# Shaping a minibinder against a Hymenobacter AAA family ATPase

The binder covers a mixed surface of helices and loops on its target, an AAA family ATPase from Hymenobacter. A hydrophobic patch of leucines, alanines and aromatic rings lies among tryptophan-bearing loops and polar or charged side chains.

Target sequence: MALYVISGGPGAGKTTLLAALRRAGFVGVAEVSRALIQEQVALGSGLVPWLDLGGFAELAQARMVAQYVAASQHAGPVFFDRGLPDLLAYLEVASQPVPASTHAAVAAHPYQSPVFLAPPWPDIYVNDAERWQTFAEAQALYQALRRTYQALGYPVLDLPKASVAERVAFVQTVVGT

Starting binder, 63 residues: DEEERRERREREEEIEEEIDERADRFIRRMERLLSGGSNSEEIAKDFKLIKLFLGDFFDVEDD

A model of the two together, with the target as the first chain:
């Protein structure tokens, strides 16, 4: 099994890359927050970030572990849009304590080296009325992600600031198939 | 089967629009609160974490 992480701040082309990898025939696992929020709104449960932040964080961690376990049974490469260590970076950026259960989950579920990070990219970053994170906040998340993955022993490779086709080729070359 | 997939997609789009509207109203409310008066440090930390979990919803580069 080969479970790779693609992470980075918002507005750096990460979702476009994952979609392109899927079109090229790879298995991709979407980030958990959007799906969880959609499910919880549909259920009317109140387990959404703006109503129950602690409960949502626990739900996100549990879903990421479940996705990891399911993906570990796949024979070919699997690309994750964010990994469990992203939760560590999130808590750091938000100046929140890291639960022991989060450290344990990260330690129990190692990904394949290397980790790919989408670097902050001013040319494609859009800051409009609907975007709540500034470019500076996107940069801070990127730096926290880099530190977090490196501290866990992962080599971190920046995705090229190039077309999505070039990014796909870069990833394919690195993973070797 | 095709009609069933279309109906499912339409429902998903409606839920996504509702989530986007609710999240946007919440974000704007919190930004006004944080800029307009005294804020507890805990509220600011929570707001940062909420924004991180919502980070990809409004990423126009990915649409």
């Amino acid at each position: 099994m080969a479970l790779y992480v693609i992470s980075g701040g918002p507005g750096a082309g990460k979702t476009t890359l994952l979609a392109a990898l899927r079109r090229a025939g790879f298995v991709g696992v979407a980030e958990v927050s959007r799906a969880l929020i959609q499910e919880q709104v549909a259920l009317g449960s109140g387990l959404v970030p703006w109503l129950d932040l602690g409960g949502f964080a626990e739900l996100a961690q549990a879903r990421m572990v479940a996705q990891y376990v399911a993906a570990s049974q796949h024979a070919g490469p699997v690309f994750f849009d964010r990994g469990l260590p992203d939760l560590l970076a999130y808590l750091e950026v938000a100046s929140q304590p890291v639960p022991a259960s989060t450290h344990a989950a990260v330690a129990a579920h190692p990904y394949q080296s290397p980790v790919f990070l989408a670097p902050p990219w001013p040319d494609i970053y859009v800051n409009d009325a609907e975007r709540w994170q500034t470019f500076a906040e996107a940069q801070a998340l990127y730096q926290a992600l880099r530190r977090t993955y490196q501290a866990l022993g992962y080599p971190v490779l920046d995705l090229p600031k190039a077309s999505v086709a070039e990014r796909v080729a870069f990833v394919q070359t690195v993973v070797g198939t | 089967d095709e009609e069933e997939r279309r109906e499912r997609r339409e429902r998903e789009e409606e839920i996504e629009e509702e989530i986007d509207e609710r999240a946007d109203r919440f974000i704007r409310r919190m930004e006004r609160l944080l800029s307009g008066g005294s804020n507890s440090e805990e509220i600011a930390k929570d707001f940062k974490l909420i924004k991180l979990f919502l980070g990809d919803f409004f990423d126009v580069e990915d649409d």

In the starting design, the binder's first helix runs past target Ile37, Gln38, Val41 and Trp50. Its second helix lays Leu49, Leu52 and Phe53 around target Tyr90, and its acidic tail reaches target Pro10 and Gly11. All structures and binding effects described here are computed, not measured. Each mutant is made from the best design so far and compared with it.

## 1. p.Asp24Gln

The change p.Asp24Gln leaves predicted binding about the same. In the binder's first helix, Asp24 only grazes target Ala129, while the longer, neutral glutamine rests against target Trp132. The added contact brings no evident benefit, so the starting design stays.

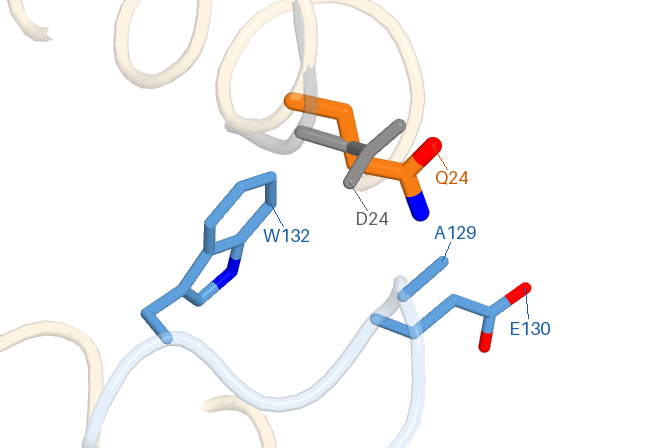
The p.Asp24Gln site, with the old side chain in gray, the new one in orange, and target Ala129, Glu130 and Trp132 in blue. Dashes in these pictures mark polar contacts in a single prediction; the text follows the consensus of the predictions, so the two can differ.

## 2. p.Asp62Asn

With p.Asp62Asn, the ranking is essentially unchanged. This tail residue skims target Thr15 and Thr16 as aspartate, and target Ile124 and Val126 as asparagine. Such loose contact suggests that its charge matters little, and the change is not kept.

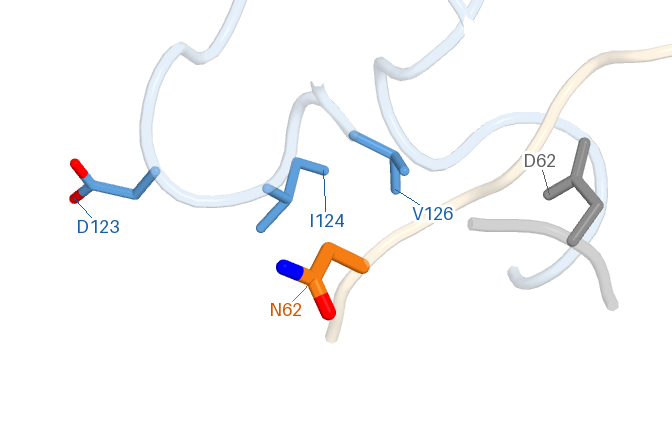
The p.Asp62Asn site near target Asp123, Ile124 and Val126, with the old binder laid onto the new pose.

## 3. p.Lys45Arg and p.Glu61Asp

Together, p.Lys45Arg and p.Glu61Asp make no appreciable difference to predicted binding. In the second helix, arginine preserves lysine's positive charge, its contact with target Ser95 and its backbone hydrogen bond to target Gln96. In the tail, the shorter aspartate lets go of target Gly11. Neither change is carried forward from this mutant.

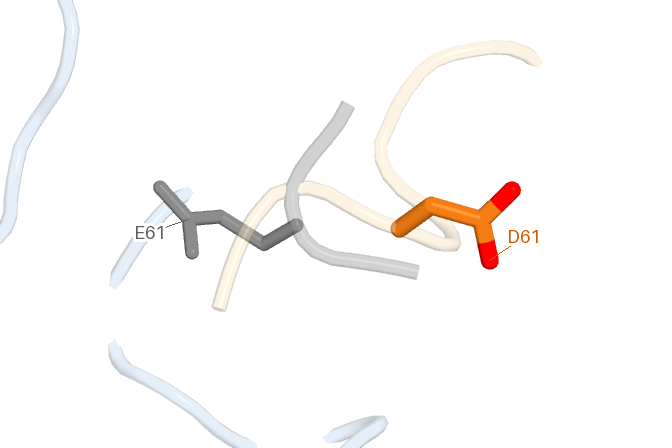
The p.Glu61Asp site, with the old binder laid onto the new pose and no target residue close enough to draw.

## 4. p.Glu16Asn and p.Phe26Tyr

The pair p.Glu16Asn and p.Phe26Tyr is predicted to improve binding. Both lie in the first helix. Asparagine keeps the hydrogen bond to target Gln38 while shedding a negative charge, and tyrosine keeps a ring against target Trp50 while adding a hydroxyl. Elsewhere, binder Glu18 meets target Val41 and binder Phe57 leaves target Ile37. Neither change can be credited alone, and both enter the best design so far.

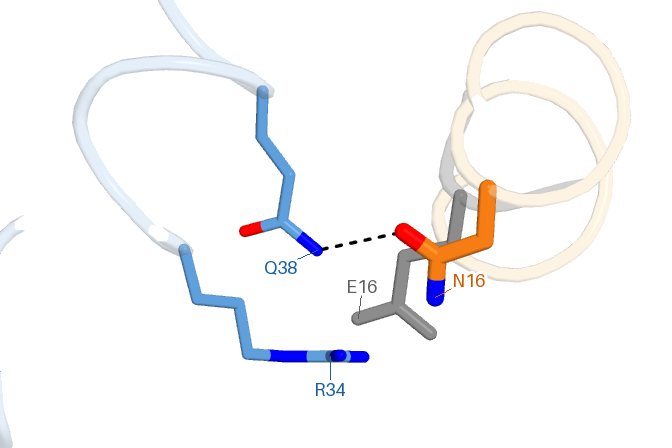
The p.Glu16Asn site beside target Arg34 and Gln38.

## 5. p.Asn16Asp, p.Leu49Ile, p.Leu52Glu and p.Glu61Arg

Combining p.Asn16Asp, p.Leu49Ile, p.Leu52Glu and p.Glu61Arg gives a mutant that ranks far lower and is discarded. It cannot be placed reliably on the target, so only the old contacts guide us. Binder Leu49 and Leu52 cover the hydrophobic patch, while binder Asn16 bonds to target Gln38 and binder Glu61 to the backbone of target Thr16. Burying a glutamate against target Val93 and Leu141 is a plausible cost, though any of the changes may contribute.

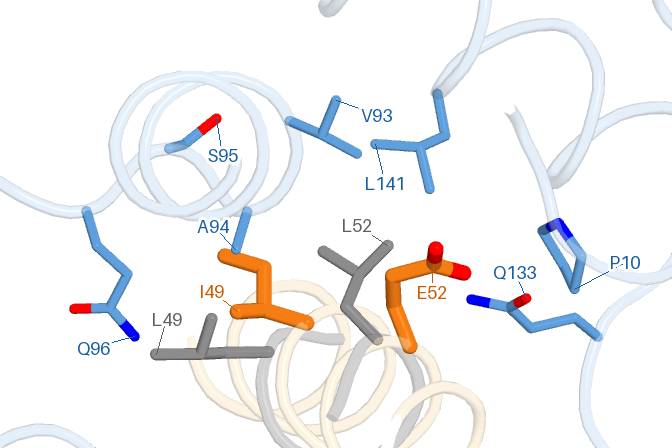
The changes p.Leu52Glu and p.Leu49Ile laid onto the earlier design's pose, near target Val93, Ala94, Gln96 and Leu141.

## 6. p.Leu52Ala

On its own, p.Leu52Ala is predicted to impair binding. Binder Leu52 reaches target Tyr90, Val93 and Leu141, whereas alanine reaches only Tyr90. A methyl group probably leaves too much of this nonpolar surface uncovered. Leucine stays.

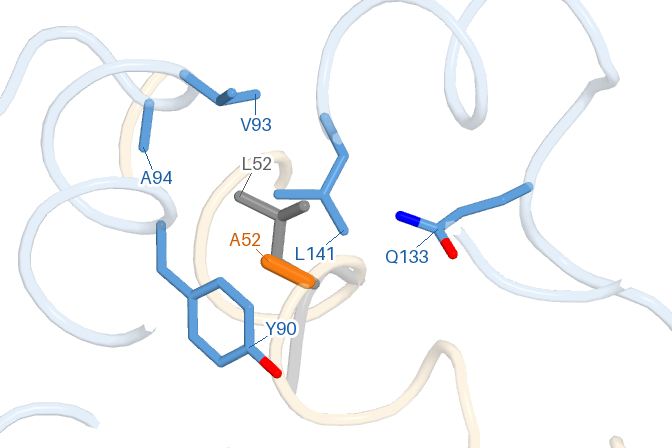
The p.Leu52Ala site among target Tyr90, Val93 and Leu141.

## 7. p.Lys45Glu

The charge reversal p.Lys45Glu ranks lower and is dropped. Glutamate retains the contact with target Ser95 and the backbone bond to target Gln96, so local contacts do not explain the result. Farther away, binder Ile15 and Glu18 lose target Gln38 and Val41, respectively, while binder Phe57 regains target Ile37. Extra negative charge may be unfavorable at this spot in an already acidic binder.

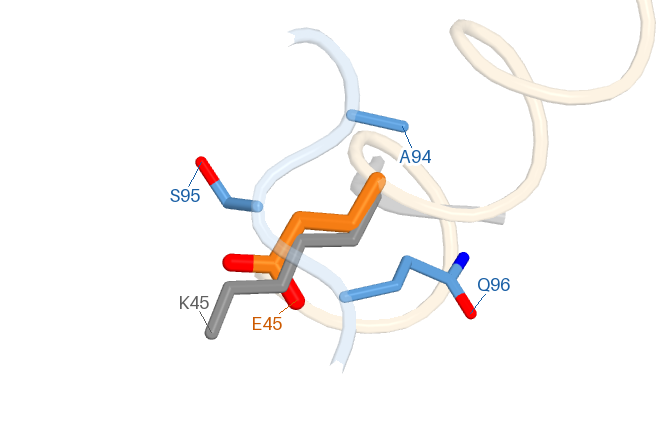
The p.Lys45Glu site next to target Ala94, Ser95 and Gln96.

## 8. p.Ile50Val

The p.Ile50Val mutant is predicted to bind better and becomes the best design so far. Valine, one carbon smaller, sits against target Pro49 and Leu53 just as isoleucine does, while binder Phe53 loses its backbone hydrogen bond to target Ser33. The contacts offer no clear reason for the gain, though the smaller residue may let the second helix settle more comfortably.

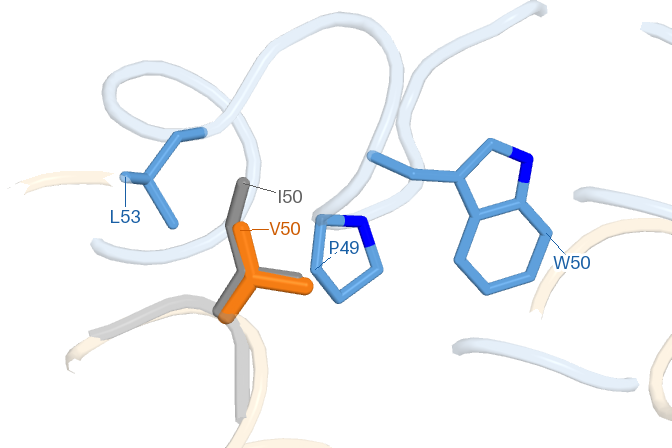
The p.Ile50Val site with target Pro49, Trp50 and Leu53.

## 9. p.Tyr26Met and p.Ile27Tyr

Making p.Tyr26Met and p.Ile27Tyr together is predicted to impair binding greatly. Binder position 26 still meets target Trp50 and position 27 still meets target Trp132, but binder Ala23 loses contact with Trp50. Removing one ring and adding another next door may disturb how the first helix fits against these tryptophans. Neither change is kept.

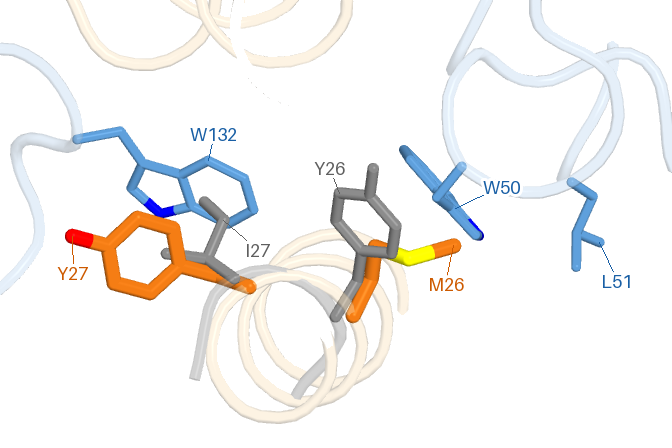
The changes p.Ile27Tyr and p.Tyr26Met beside target Trp50, Leu51 and Trp132.

## 10. p.Phe53Leu and p.Asp62Glu

With p.Phe53Leu and p.Asp62Glu, the design is predicted to bind worse. Binder Phe53 occupies a pocket formed by target Pro49, Leu53, Phe56, Ala57, Leu87 and Tyr90. Its replacement gains a backbone bond to target Ser33 but no longer reaches target Leu53, Ala57 or Leu87. Since binder position 62 hardly engages the target in either form, an underfilled pocket is the likelier cause. Both changes are dropped.

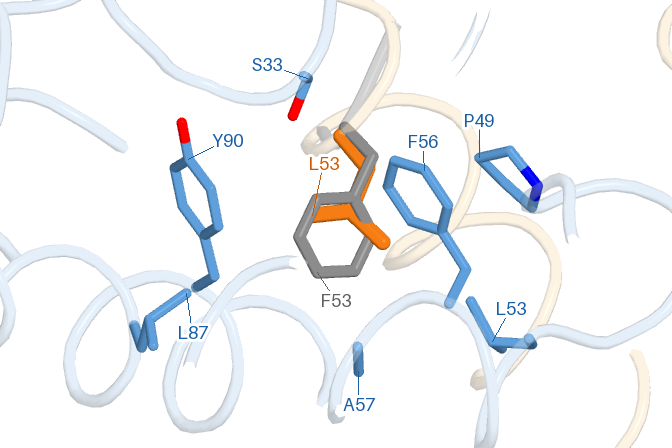
The binder's p.Phe53Leu site among target Pro49, Leu53, Phe56, Ala57, Leu87 and Tyr90.

## 11. p.Arg11Gln, p.Lys48Met, p.Leu49Gln and p.Phe53His

The mutant carrying p.Arg11Gln, p.Lys48Met, p.Leu49Gln and p.Phe53His ranks far lower and is set aside. No trustworthy model of its complex emerges. Beforehand, binder Arg11 brushes target Ala42, binder Lys48 leans on target Ala94, and binder Leu49 and Phe53 sit in the hydrophobic patch. Glutamine and histidine are costly to bury without hydrogen-bond partners, which may explain much of the fall.

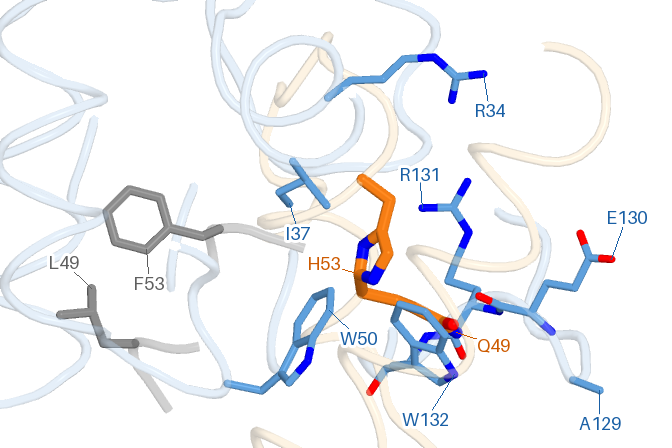
The changes p.Phe53His and p.Leu49Gln laid onto the earlier design's pose, with target Arg34, Ile37, Trp50 and Trp132.

## 12. p.Asp46Pro

Introducing p.Asp46Pro is predicted to impair binding. Binder Asp46 lies against target Leu53 and hydrogen-bonds to target Gln96. Proline scarcely reaches either, and neighboring binder Lys45 loses its backbone bond to Gln96. The loss of these bonds, perhaps with some strain in the helix, probably accounts for the result. Aspartate stays.

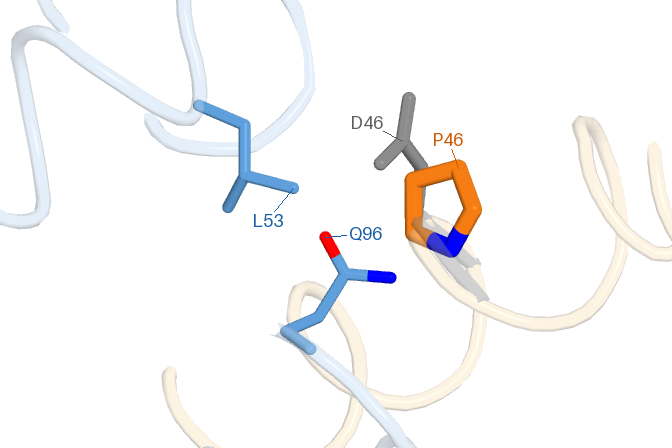
The p.Asp46Pro site beside target Leu53 and Gln96.

## 13. p.Tyr26Val, p.Leu52Tyr, p.Phe58Tyr and p.Glu61Ser

Together, p.Tyr26Val, p.Leu52Tyr, p.Phe58Tyr and p.Glu61Ser are predicted to make binding much worse, and none is retained. Binder Tyr52 adds contact with target Gln133 and binder Ser61 bonds to target Thr16, while binder Tyr58 loses target Glu130. Binder Val26 still touches target Trp50, but binder Ala23 leaves target Trp50 and Trp132, and binder Leu49 leaves target Ala94. Less bulk at position 26 and more at 52 may unseat the helices despite the new contacts.

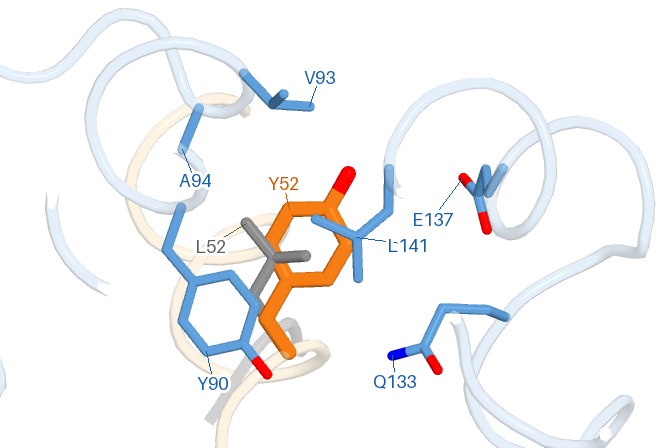
The p.Leu52Tyr site with target Tyr90, Val93, Gln133 and Leu141.

## 14. p.Asp46Leu and p.Gly55Tyr

The combination of p.Asp46Leu and p.Gly55Tyr ranks far lower and is discarded. The new leucine still touches target Leu53, but binder positions 45 and 46 lose their hydrogen bonds to target Gln96. Where glycine makes only faint contact, tyrosine presses against target Pro10, Trp132, Gln133 and Leu141. The lost bonds, crowding by the ring, or both could be responsible.

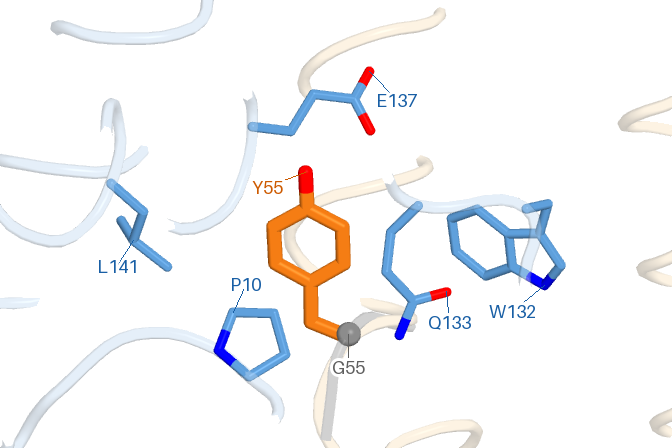
The p.Gly55Tyr site among target Pro10, Trp132, Gln133 and Leu141.

## 15. p.Asp24Glu, p.Leu49Ile, p.Leu52Gly and p.Phe57Ile

With p.Asp24Glu, p.Leu49Ile, p.Leu52Gly and p.Phe57Ile, the mutant is predicted to bind far worse and is not kept. Binder Glu24 reaches target Trp132, and binder Ile57 holds on to target Arg34. However, binder Ile49 loses target Tyr90 and Leu91, and binder Gly52 offers only a backbone bond to Tyr90. Thinner hydrophobic coverage is a likely cause, and glycine may also loosen the helix.

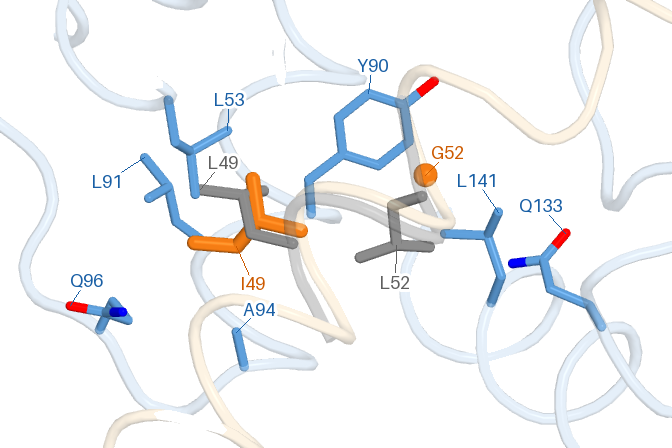
The changes p.Leu49Ile and p.Leu52Gly near target Leu53, Tyr90, Leu91 and Leu141.

## 16. p.Phe58Asp

The single change p.Phe58Asp ranks lower. At the end of the second helix, binder Phe58 lies against target Glu130 and Trp132. Aspartate loses Trp132 and only skims target Arg34, Glu130 and Arg131. It seems too short to replace the ring's contacts with firm ones of its own, and phenylalanine stays.

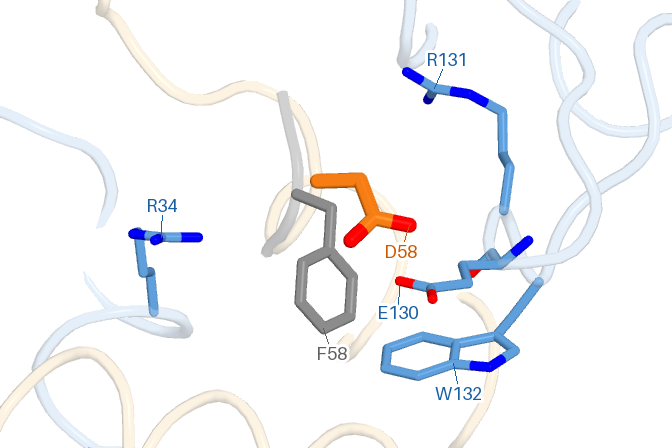
The p.Phe58Asp site with target Arg34, Glu130, Arg131 and Trp132.

## 17. p.Arg22Gln, p.Asp24Gln, p.Lys45Arg and p.Asp56Pro

The set p.Arg22Gln, p.Asp24Gln, p.Lys45Arg and p.Asp56Pro is predicted to improve binding, and all four enter the best design so far. Binder Asp56 forms salt bridges with target Lys14 and Arg82, but also lies near the like charges of target Glu31 and Asp81. Proline removes that charge, rests against target Glu31 and Ser33, and accepts a backbone hydrogen bond from target Arg34, which binder Phe57 gives up.

Meanwhile, binder Gln22 adds a hydrogen bond to target Trp50. Binder Gln24 has no lasting contact, and binder Arg45 keeps lysine's contacts. Because those two changes appear in mutants 1 and 3 without benefit, positions 22 and 56 are the likelier contributors, though neither is isolated.

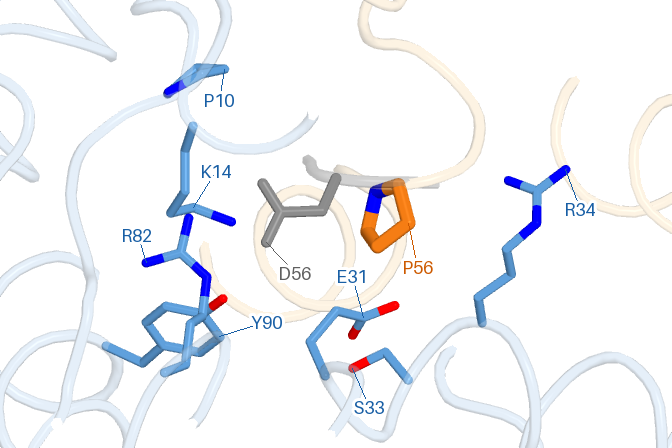
The p.Asp56Pro site among target Lys14, Glu31, Ser33, Arg34 and Arg82.

## 18. p.Phe58Glu and p.Asp62Asn

Predicted binding holds roughly level with p.Phe58Glu and p.Asp62Asn, so neither is adopted. In this background, binder Phe58 only grazes target Arg131. Glutamate, longer than the aspartate of mutant 16, forms a salt bridge with Arg131 and bonds to the backbone of target Trp132 and Gln133. Binder Asn62 has no steady partner, binder Asp59 leaves target Pro10, and binder Glu61 loses its bond to target Thr15. The gains and losses may cancel.

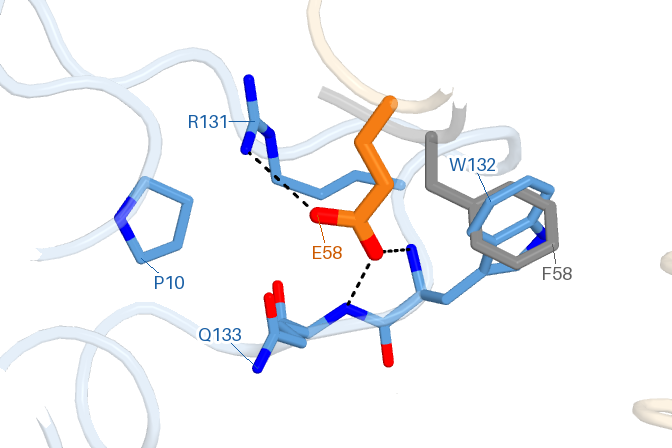
The p.Phe58Glu site beside target Pro10, Arg131, Trp132 and Gln133.

## 19. p.Tyr26Asn and p.Pro56Lys

Pairing p.Tyr26Asn with p.Pro56Lys ranks far lower, and both are dropped. The mutant has no dependable placement on the target, so its contacts are unknown. Asparagine removes the ring that meets target Trp50, and lysine would bring positive charge near target Lys14, Arg34 and Arg82. Either could disrupt the interface.

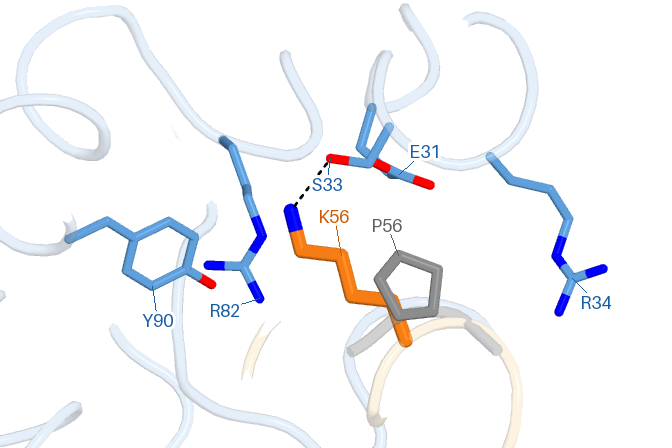
The change p.Pro56Lys laid onto the earlier design's pose, near target Glu31, Ser33, Arg34 and Arg82.

## What this target wants from a binder

Mutant 17 is the best design overall. It ranks far higher than the start and has a confidently predicted interface. It carries p.Glu16Asn, p.Arg22Gln, p.Asp24Gln, p.Phe26Tyr, p.Lys45Arg, p.Ile50Val and p.Asp56Pro.

Final sequence: DEEERRERREREEEINEEIDEQAQRYIRRMERLLSGGSNSEEIARDFKLVKLFLGPFFDVEDD

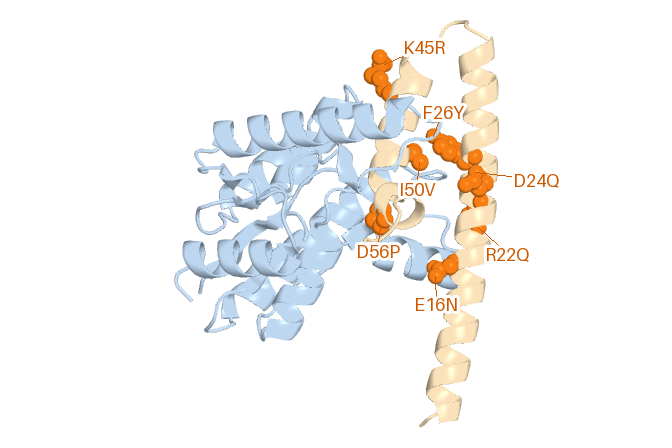
The whole final complex, with the target in pale blue, the binder in pale orange, and side chains that differ from the start as orange spheres.

The predictions favor a hydrophobic face on the second helix, with binder Leu49, Leu52 and Phe53 fitted around target Tyr90, and valine rather than isoleucine at position 50. At one edge of this face, they favor lysine or arginine at binder position 45 and aspartate at 46, both bonded to target Gln96. At the other, the top-ranked design places an uncharged Pro56 among the target's mixed charges.

On the first helix, the favored arrangement sets an aromatic residue at position 26 and a hydrogen-bonding Gln22 against target Trp50. Binder Asn16 bonds to target Gln38, and binder Ile19 covers target Ile37 and Val41. Several of these preferences rest on changes made in groups, so they remain tentative. Binder positions 24 and 62 appear tolerant of modest polar swaps.

The predictions argue against trimming binder Leu52, or placing glutamate at 45, proline at 46 or aspartate at 58. With less certainty, they also disfavor polar residues in the hydrophobic face, loss of the ring at binder position 26 or 53, bulky rings at 52 or 55, and lysine at 56.